# Residue-level determinants of a modelled antibody interface on an actinomycete peptidase C-terminal domain

## Target, site and starting design

The only tryptophan of the target sits in a loop otherwise rich in threonine, and it gives the binding site its most recognisable feature: a large aromatic side chain among small polar ones. The target is a peptidase C-terminal archaeal/bacterial domain-containing protein from Actinomycetes. The binder is an antibody Fv, whose heavy and light variable domains are called HC and LC here. Every structure and every binding outcome below was computed by a model, and none was measured in an experiment.

Target sequence: MRLNVPAGTRTLTITASGGTGNADLYYSPTTWATTTSSTQRSTGTGNAETLTVANPPAGYNYISLYGSQAFAGASVKVQY

Starting design, HC and LC: VH: EVQLVESGGGLVKPGGSLRLSCAASGFTFSDYDMSWVRQTPEKRLEWVATILPDGTPMYFPDSVQGRFTISRDNAKNSLYLQMNSLRAEDTAVYYCARVELIPESPFLDSWGQGTTVTVSS VL: DIVMTQTPLSLSVTPGQPASISCKSSQSPENPIIVIDVNWYLQKPGQSPQLLIYLDSNRASGVPDRFSGSGSGTDFTLKISRVEAEDVGVYYCLQSNVPPGTFGGGTKVEIK

Backbone model:
């Protein structure tokens, strides 16, 4: 996902939940987030993941879900 | 010239299995995300699965979760889709597609010719 | 999932006349900062889909300049300035920003 983060945002909180399988969250402040381009990640069992980014840059930020195991139906909530 | 050639389609009964293959050429396969996309008899397109260069899978739709597995072999320039517990709703033309990634977004830039999967009693 | 709604379902166009196809995305009311972009594909009769436009407005290599894309927010448009016989087929929009990537239902373009 590409997010247009407002200037002056102190905290970007991303929450994945629901569904089946095992999804992990990946964040990049500069480019589409992948397992190699990400600067932060949240890993665990299931799809319940939370990632908190302090002082994100204004403008485009990137969040991706990739599976350590196959997953489906996960919802992503963004709070800023 | 990018070429993607799918194979392994056929007629299968409900509950059966098929393994689809995609042979890639004309580009550095190991640099690209790869996807399977299917087209139903009603001509609707559904993005089925994506896999990263390192073999990490992405999101599957609920309709195939737990039944389909995507994999790749970069040494063989090959993409695979293992389909288990097949249902009539899985009847479609299955396309192999290359994902181009730019900083802003991924998108499908090249498609194979497709292989037909028919799930029928 | 993001629903992509294409209109019209079909077009019958006199050669040399313009055509316009709309694609509208659903959006999450909880996440207004999420950006949606579209890609456009043409599936000619008996062929696989081919890329026309990526990231709303960029023409893919080899695509004639009579094809143009525009839009932002939730509303996106593909225009063909002068329809030619080779342009017949089904046009699809795709969003690939919010997983899972989702296609519009298609627009069939025919020559009248």
């Amino acid at each position: 996902m590409r997010l247009n983060v407002p200037a002056g945002t102190r905290t970007l909180t991303i929450t994945a939940s629901g569904g089946t399988g095992n999804a992990d969250l990946y964040y990049s402040p500069t480019t589409w987030a992948t397992t190699t381009s990400s600067t932060q990640r949240s890993t665990g069992t299931g799809n319940a993941e939370t990632l908190t980014v302090a002082n994100p840059p204004a403008g485009y930020n990137y969040i991706s879900l990739y599976g350590s195991q196959a997953f489906a139906g996960a919802s992503v909530k963004v709070q800023y | 010239e990018v070429q993607l050639v799918e194979s392994g389609g056929g007629l299968v009964k409900p509950g059966g299995s098929l393994r689809l293959s995609c042979a890639a050429s004309g580009f550095t396969f190991s640099d690209y995300d790869m996807s399977w996309v299917r087209q139903t008899p009603e001509k609707r397109l559904e993005w089925v699965a994506t896999i990263l260069p390192d073999g990490t899978p992405m999101y599957f739709p609920d309709s195939v979760q737990g039944r389909f597995t995507i994999s790749r072999d970069n040494a063989k320039n090959s993409l695979y889709l293992q389909m288990n517990s097949l249902r009539a709703e899985d009847t479609a033309v299955y396309y192999c597609a290359r994902v181009e990634l730019i900083p802003e977004s991924p998108f499908l830039d090249s498609w194979g010719q497709g292989t037909t999967v028919t799930v029928s009693s | 999932d993001i629903v992509m709604t294409q209109t019209p379902l079909s077009l019958s166009v006199t050669p040399g006349q313009p055509a316009s196809i709309s694609c509208k995305s659903s959006q999450s009311p909880e996440n207004p900062i999420i950006v949606i972009d579209v890609n456009w594909y043409l599936q000619k009769p008996g062929q696989s889909p081919q890329l026309l436009i990526y990231l709303d407005s960029n023409r893919a290599s080899g695509v004639p300049d009579r094809f143009s894309g525009s839009g932002s927010g939730t509303d996106f448009t593909l225009k063909i300035s002068r329809v030619e016989a080779e342009d017949v087929g089904v046009y699809y929009c795709l969003q690939s920003n919010v997983p899972p990537g989702t296609f519009g239902g298609g627009t069939k373009v025919e020559i009248k």

Residues are numbered sequentially along each chain, not by an antibody numbering scheme. In the starting model, HC Leu101, Pro103 and Pro106, all in CDR-H3, lay against the target loop at Thr31 and Trp32. CDR-H2 ran past target residues Thr35, Tyr66 and Gly67 towards Phe71 and Ala72. CDR-L1 followed the target's first strand, from Arg2 to Asn4, and also reached Val78, while LC Asp37 formed a salt bridge with target Arg2. The site therefore combined aromatic and aliphatic surface, exposed backbone and one prominent positive charge. In each section, the candidate is compared with the parent, meaning the best design so far.

## 1. N31F in LC

The edit replaced Asn31 of CDR-L1, whose side chain hydrogen-bonded to the backbone of target Val78. Compared with the starting design as the parent, N31F was predicted to be far worse, and the parent was retained. The model could not place the candidate reliably on the target, so no new contacts can be described. A likely factor is polarity: phenylalanine is larger than asparagine and its side chain cannot form the hydrogen bond.

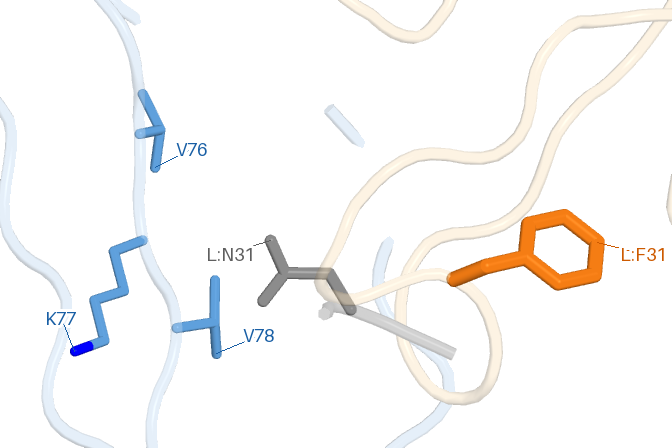
Close-up of LC N31F near target residues Val76, Lys77 and Val78, with the old side chain in gray, the new one in orange and the target's residues in blue. Each close-up shows one of several predicted models, with close polar atoms joined by dashes; the text counts only contacts that most of the models share.

## 2. P32L in LC

The next edit was one position along CDR-L1, at Pro32, which made only marginal contact with target Tyr80. The target was modelled as associating far less readily with the P32L candidate than with the parent, which stayed in place. Again the predicted complex was too uncertain to read contacts from. The slight contact of the original proline does not explain so large a loss.

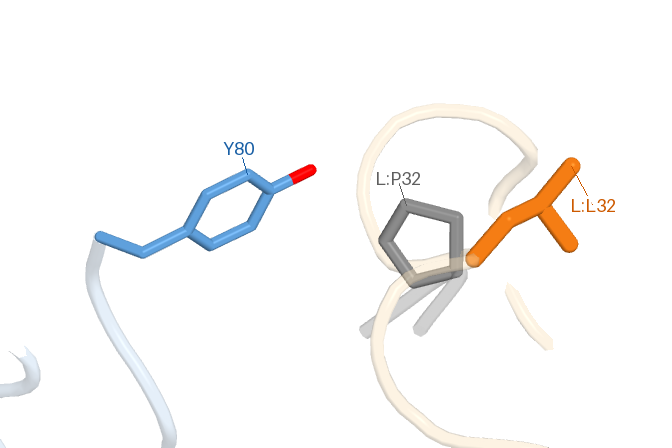
Close-up of LC P32L near target residue Tyr80.

## 3. M58I + E104I in HC

Two HC edits were made together. Met58, in CDR-H2, packed against target Tyr66, and Glu104, in CDR-H3, packed against target Arg2. When introduced into this binder, M58I + E104I was predicted to impair binding to the target severely, and the parent was unchanged. Neither isoleucine could be assigned a dependable position at the interface. The loss belongs to the pair, and the model gives no basis for dividing it between them.

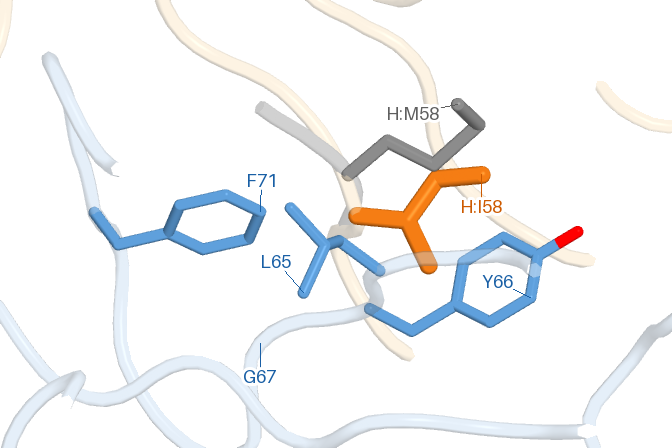
Close-up of HC M58I, laid onto the earlier design's pose, near target residues Leu65, Tyr66, Gly67 and Phe71.

## 4. P106W in HC

Pro106, in CDR-H3, packed against target Trp32, and the edit put a second tryptophan opposite the first. Compared with the parent, P106W was predicted to be equivalent, so it was not carried forward. Trp106 kept the contact with target Trp32, and LC Ile34 gained one with target Met1. The proline may already have covered enough of this aromatic surface that a larger ring added little.

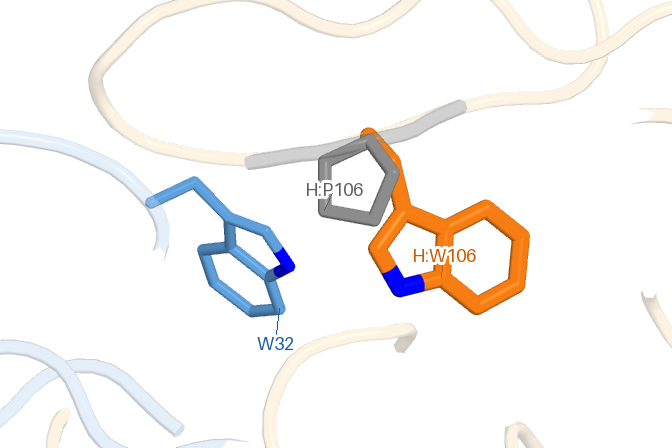
Close-up of HC P106W near target residue Trp32.

## 5. M58T in HC + N31L in LC

This candidate joined edits on both chains. HC Met58 packed on target Tyr66, while LC Asn31 hydrogen-bonded through its side chain to the backbone of target Val78. The target was modelled as associating far less readily with M58T + N31L than with the parent, which was kept. No trustworthy placement emerged for either new residue. Threonine is smaller and less hydrophobic than methionine, and leucine cannot hydrogen-bond through its side chain, so either edit could have contributed; their shares cannot be separated.

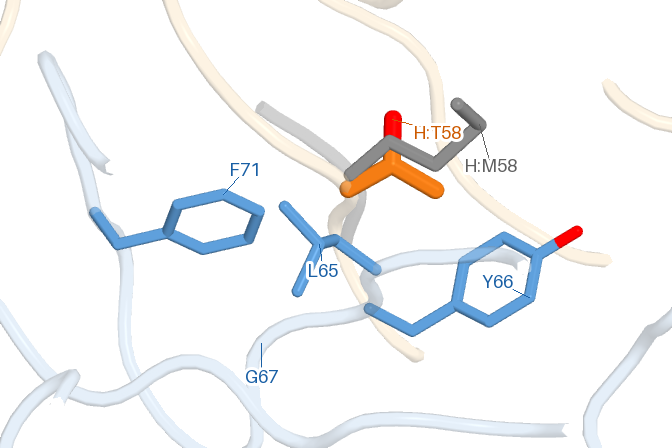
Close-up of HC M58T, laid onto the earlier design's pose, near target residues Leu65, Tyr66, Gly67 and Phe71.

## 6. L52Y in HC

Leu52, in CDR-H2, packed on target Thr35 and Tyr66. When introduced into this binder, L52Y was predicted to impair binding to the target, and the parent remained as it was. Tyr52 still packed on target Tyr66 and its side chain gained a hydrogen bond to the backbone of Leu65. Elsewhere in CDR-H2, however, Asp54 lost its hydrogen bond to target Thr35, Pro57 lost its backbone pairing with Gly67, and Met58 moved from Tyr66 to Phe71. The greater bulk of tyrosine probably disturbed its neighbours at more cost than its own new bond repaid.

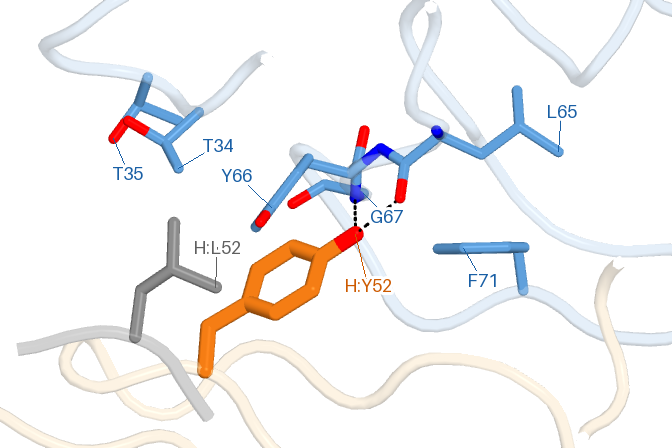
Close-up of HC L52Y near target residues Thr34, Thr35, Leu65, Tyr66, Gly67 and Phe71.

## 7. P57I in HC

Pro57, also in CDR-H2, packed on target Gly67 and paired with it backbone to backbone. Compared with the parent, P57I was predicted to be better, and it became the new parent. Ile57 preserved the backbone pairing, while its side chain packed on target Gln69 and Ala70 instead of Gly67. Nearby, HC Thr56 gained contacts with Tyr66 and Gly67, and HC Gln65 gained one with Ala70, although HC Leu52 no longer packed on Thr35. The larger hydrophobic side chain probably helped by covering more of this loop.

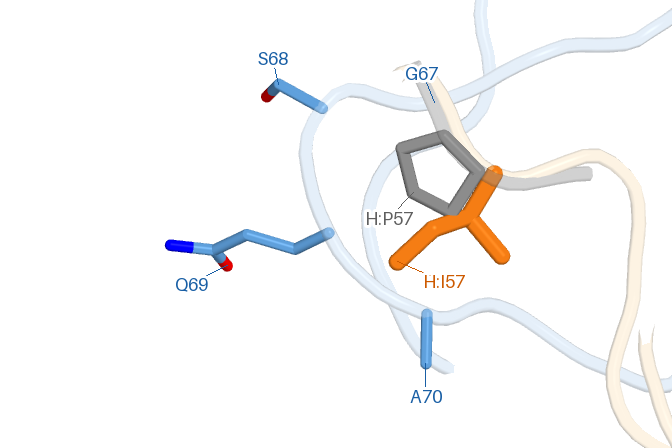
Close-up of HC P57I near target residues Gly67, Ser68, Gln69 and Ala70.

## 8. P32M in LC

Pro32 of CDR-L1 was edited again, now in the P57I background, where it still only grazed target Tyr80. The target was modelled as associating far less readily with the P32M candidate than with the parent, which was retained. Met32 made no lasting contact with the target. HC Pro103 lost its packing on Thr31, and LC Asn31 lost its hydrogen bond to the backbone of Val78. Proline restricts the backbone more than methionine does, so a loosened loop is a possible cause, though the contacts alone do not establish it.

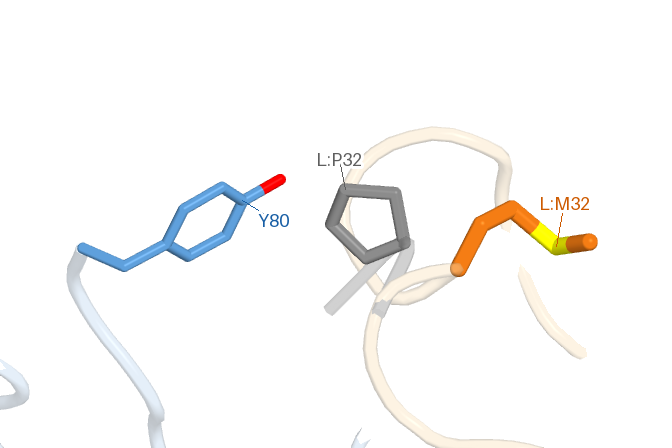
Close-up of LC P32M near target residue Tyr80.

## 9. Y59Q in HC

Tyr59, near the end of CDR-H2, packed on target Phe71 and Ala72. When introduced into this binder, Y59Q was predicted to improve binding to the target by a large margin, and it was carried forward with P57I. Gln59 kept both contacts, extended its packing to Gly73 and Ala74, and hydrogen-bonded through its side chain to the backbone of those two residues. HC Gln65 also gained a hydrogen bond to target Thr20, and LC Ile34 a contact with Met1, while HC Thr56 lost its packing on Tyr66 and Gly67. The polar amide of glutamine probably suited the exposed target backbone here.

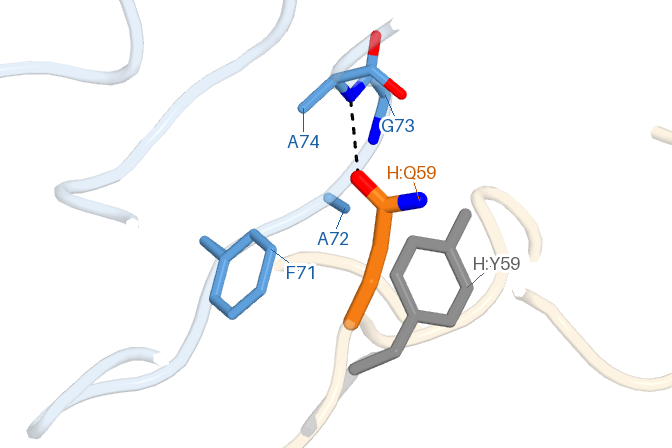
Close-up of HC Y59Q near target residues Phe71, Ala72, Gly73 and Ala74.

## 10. E104M in HC + S96M in LC

HC Glu104 packed on target Arg2, and LC Ser96, in CDR-L3, lay at the margin of target Trp32. Compared with the parent, E104M + S96M was predicted to be equivalent, and the parent was kept. Met104 still packed on Arg2, added Tyr60, and formed a hydrogen bond to Arg2 through its own backbone. Met96 remained marginal to Trp32. The added hydrophobic contact may have offset the loss of a negative charge beside the arginine.

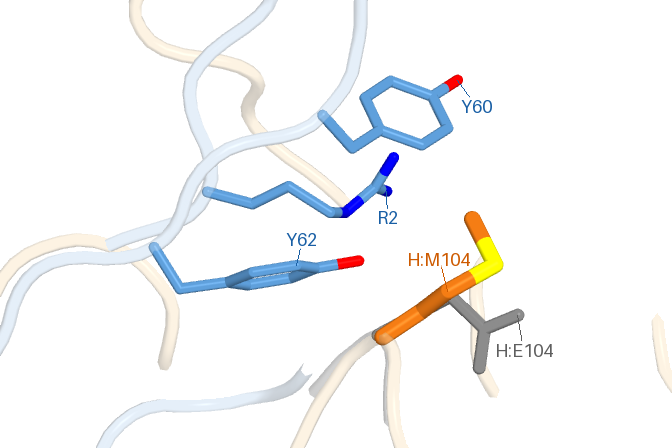
Close-up of HC E104M near target residues Arg2, Tyr60 and Tyr62.

## 11. P103V in HC + V35E in LC

HC Pro103 packed on target Thr31 and paired with the backbone of Trp32. LC Val35, in CDR-L1, paired with the backbone of Arg2 and packed on Arg2 and Tyr60. The target was modelled as associating less readily with P103V + V35E than with the parent, which stayed in place. Val103 reproduced the proline's contacts. Glu35 kept the backbone pairing and gained a salt bridge with Arg2, hydrogen bonds to Asn4 and Tyr60, and packing on Asn4. These gains do not explain the decline; one possibility is that a charged group was costly where a hydrophobic one had packed, but the edits were not tested apart.

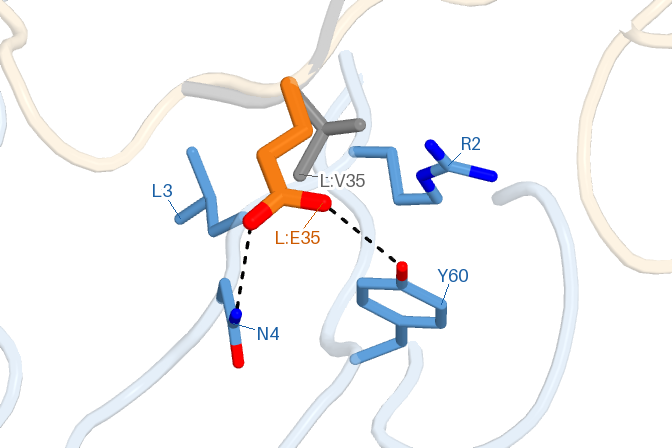
Close-up of LC V35E near target residues Arg2, Leu3, Asn4 and Tyr60.

## 12. L52I + Q59Y in HC

Both edits fell in CDR-H2. Leu52 now packed on target Tyr66 alone, and Gln59 held the contacts with Phe71 to Ala74 described above, including its hydrogen bonds to the backbone of Gly73 and Ala74. When introduced into this binder, L52I + Q59Y was predicted to impair binding to the target severely, and the parent was unchanged. Ile52 still packed on Tyr66, but Tyr59 only skimmed Phe71, Ala72 and Gly73. HC Phe60 also lost its backbone pairing with Phe71. Loss of the glutamine's polar contacts is a plausible contributor, in line with the earlier single edit, but any share due to L52I remains unknown.

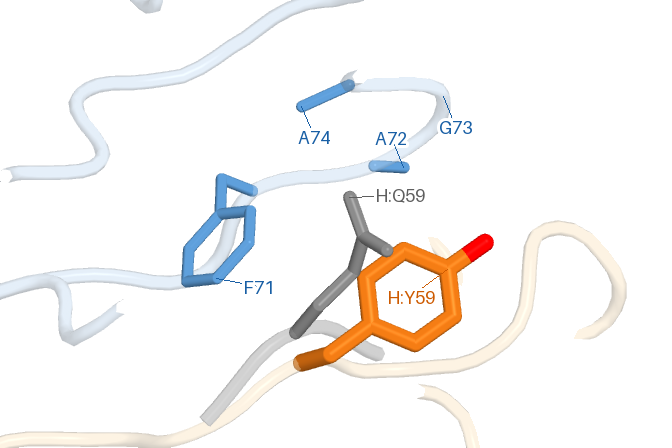
Close-up of HC Q59Y near target residues Phe71, Ala72, Gly73 and Ala74.

## 13. P106L in HC

Pro106 still packed on target Trp32 when it was edited a second time. Compared with the parent, P106L was predicted to be equivalent, so the proline was kept. Leu106 packed on Trp32 as before, and LC Asn97 gained a backbone pairing with Met1. Any of several hydrophobic side chains may serve against this tryptophan.

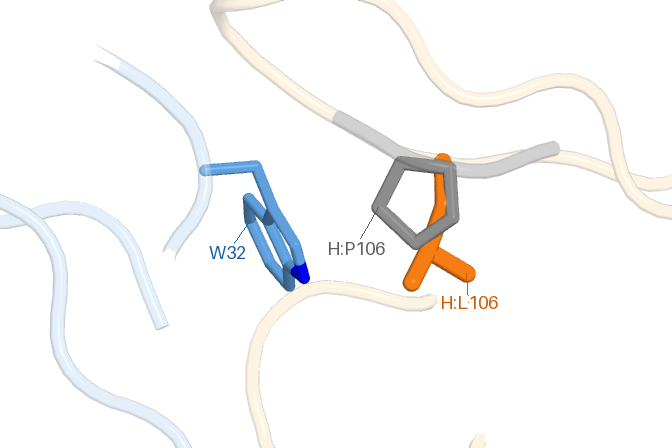
Close-up of HC P106L near target residue Trp32.

## 14. D33F in HC + N31Q in LC

HC Asp33, in CDR-H1, had no lasting contact with the target. LC Asn31 hydrogen-bonded through its side chain to the backbone of Val76 and Val78. The target was modelled as associating more readily with D33F + N31Q than with the parent, and both edits were carried forward. Phe33 packed on target Thr34, and Gln31 maintained both hydrogen bonds, while HC Ile57 lost its contact with Ala70. The new contact from phenylalanine may account for part of the gain, but the pair was not separated.

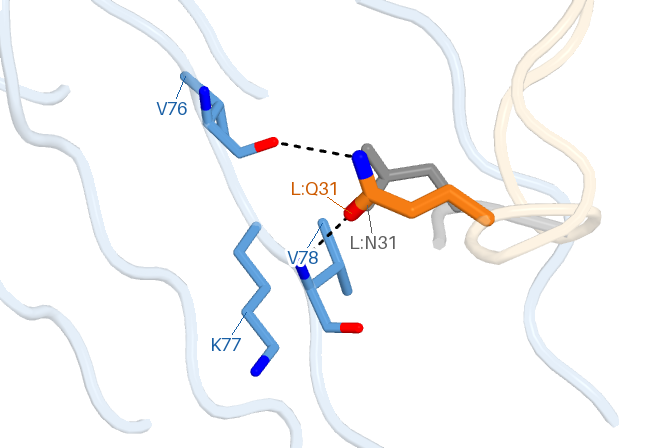
Close-up of LC N31Q near target residues Val76, Lys77 and Val78.

## 15. T56V in HC + Q31Y in LC

HC Thr56 packed on target Thr35, and LC Gln31 hydrogen-bonded to the backbone of Val76 and Val78. When introduced into this binder, T56V + Q31Y was predicted to have no appreciable effect on binding to the target, and the parent was retained. Val56 packed on Tyr66 as well as Thr35. Tyr31 kept the hydrogen bond to the backbone of Val76, lost the one to Val78, and packed on Val76. Added hydrophobic contact may have balanced the lost polar one.

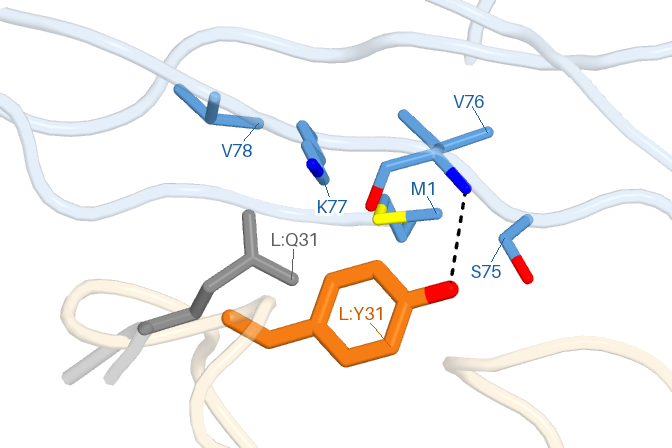
Close-up of LC Q31Y near target residues Met1, Ser75, Val76, Lys77 and Val78.

## 16. F33T in HC + V35N in LC

HC Phe33 packed on target Thr34, and LC Val35 paired with the backbone of Arg2 while packing on Arg2 and Tyr60. Compared with the parent, F33T + V35N was predicted to be worse, and the parent was kept. Thr33 made no lasting contact. Asn35 kept the backbone pairing and added a hydrogen bond to Arg2, but no longer packed on Tyr60; HC Leu101 also lost its packing on Trp32. The reduced hydrophobic contact on both chains probably mattered, without showing which edit cost more.

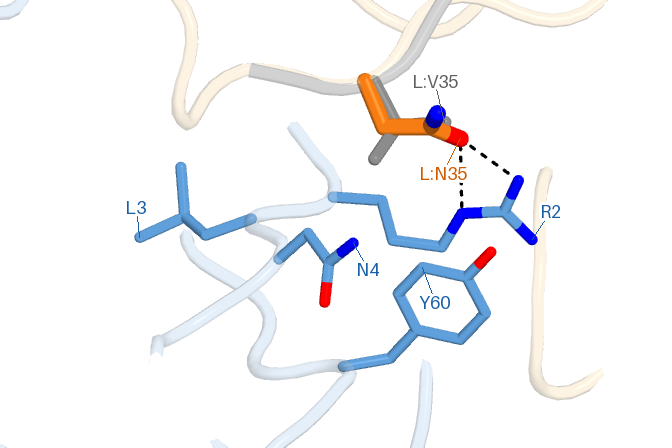
Close-up of LC V35N near target residues Arg2, Leu3, Asn4 and Tyr60.

## The final design

The best design was the parent left standing after the last comparison. It carried D33F, P57I and Y59Q in HC and N31Q in LC, and was predicted to bind far better than the starting design.

Final design, HC and LC: VH: EVQLVESGGGLVKPGGSLRLSCAASGFTFSDYFMSWVRQTPEKRLEWVATILPDGTIMQFPDSVQGRFTISRDNAKNSLYLQMNSLRAEDTAVYYCARVELIPESPFLDSWGQGTTVTVSS VL: DIVMTQTPLSLSVTPGQPASISCKSSQSPEQPIIVIDVNWYLQKPGQSPQLLIYLDSNRASGVPDRFSGSGSGTDFTLKISRVEAEDVGVYYCLQSNVPPGTFGGGTKVEIK

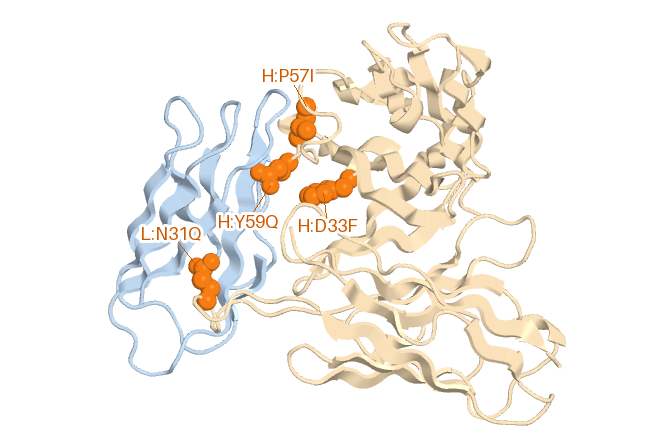
The whole final complex, with the target in pale blue, the binder in pale orange and the side chains that differ from the start as orange spheres.

## What this target wants from a binder

The predictions favor a CDR-H2 that combines hydrophobic cover with polar reach. At HC 57, isoleucine was preferred to proline, with its side chain over target Gln69. At HC 59, glutamine was strongly preferred to tyrosine, apparently because it could hydrogen-bond to the target backbone near Ala74. Leucine is the safer choice at HC 52, where tyrosine disturbed the surrounding contacts. Methionine at HC 58 is best left alone, although both of its replacements were tested only alongside other edits.

On the light chain, position 31 favors a side chain able to hydrogen-bond to the backbone of the target's last strand. Asparagine, glutamine and tyrosine all did so, whereas phenylalanine failed alone and leucine failed in a pair. Proline at LC 32 should be kept, since both replacements were predicted to be far worse despite its slight contact. Valine at LC 35 also looks preferable to glutamate or asparagine, though each of these came with a second edit.

Target Trp32 accepts proline, tryptophan or leucine from HC 106 about equally, so this position offers freedom more than gain. Phenylalanine at HC 33 is promising for its contact with Thr34, but its separate value is unproven. The chief things to avoid are nonpolar side chains where the target offers backbone to hydrogen-bond, and polar or charged replacements where a hydrophobic residue already packs well. A new hydrogen bond or salt bridge did not by itself ensure a better prediction.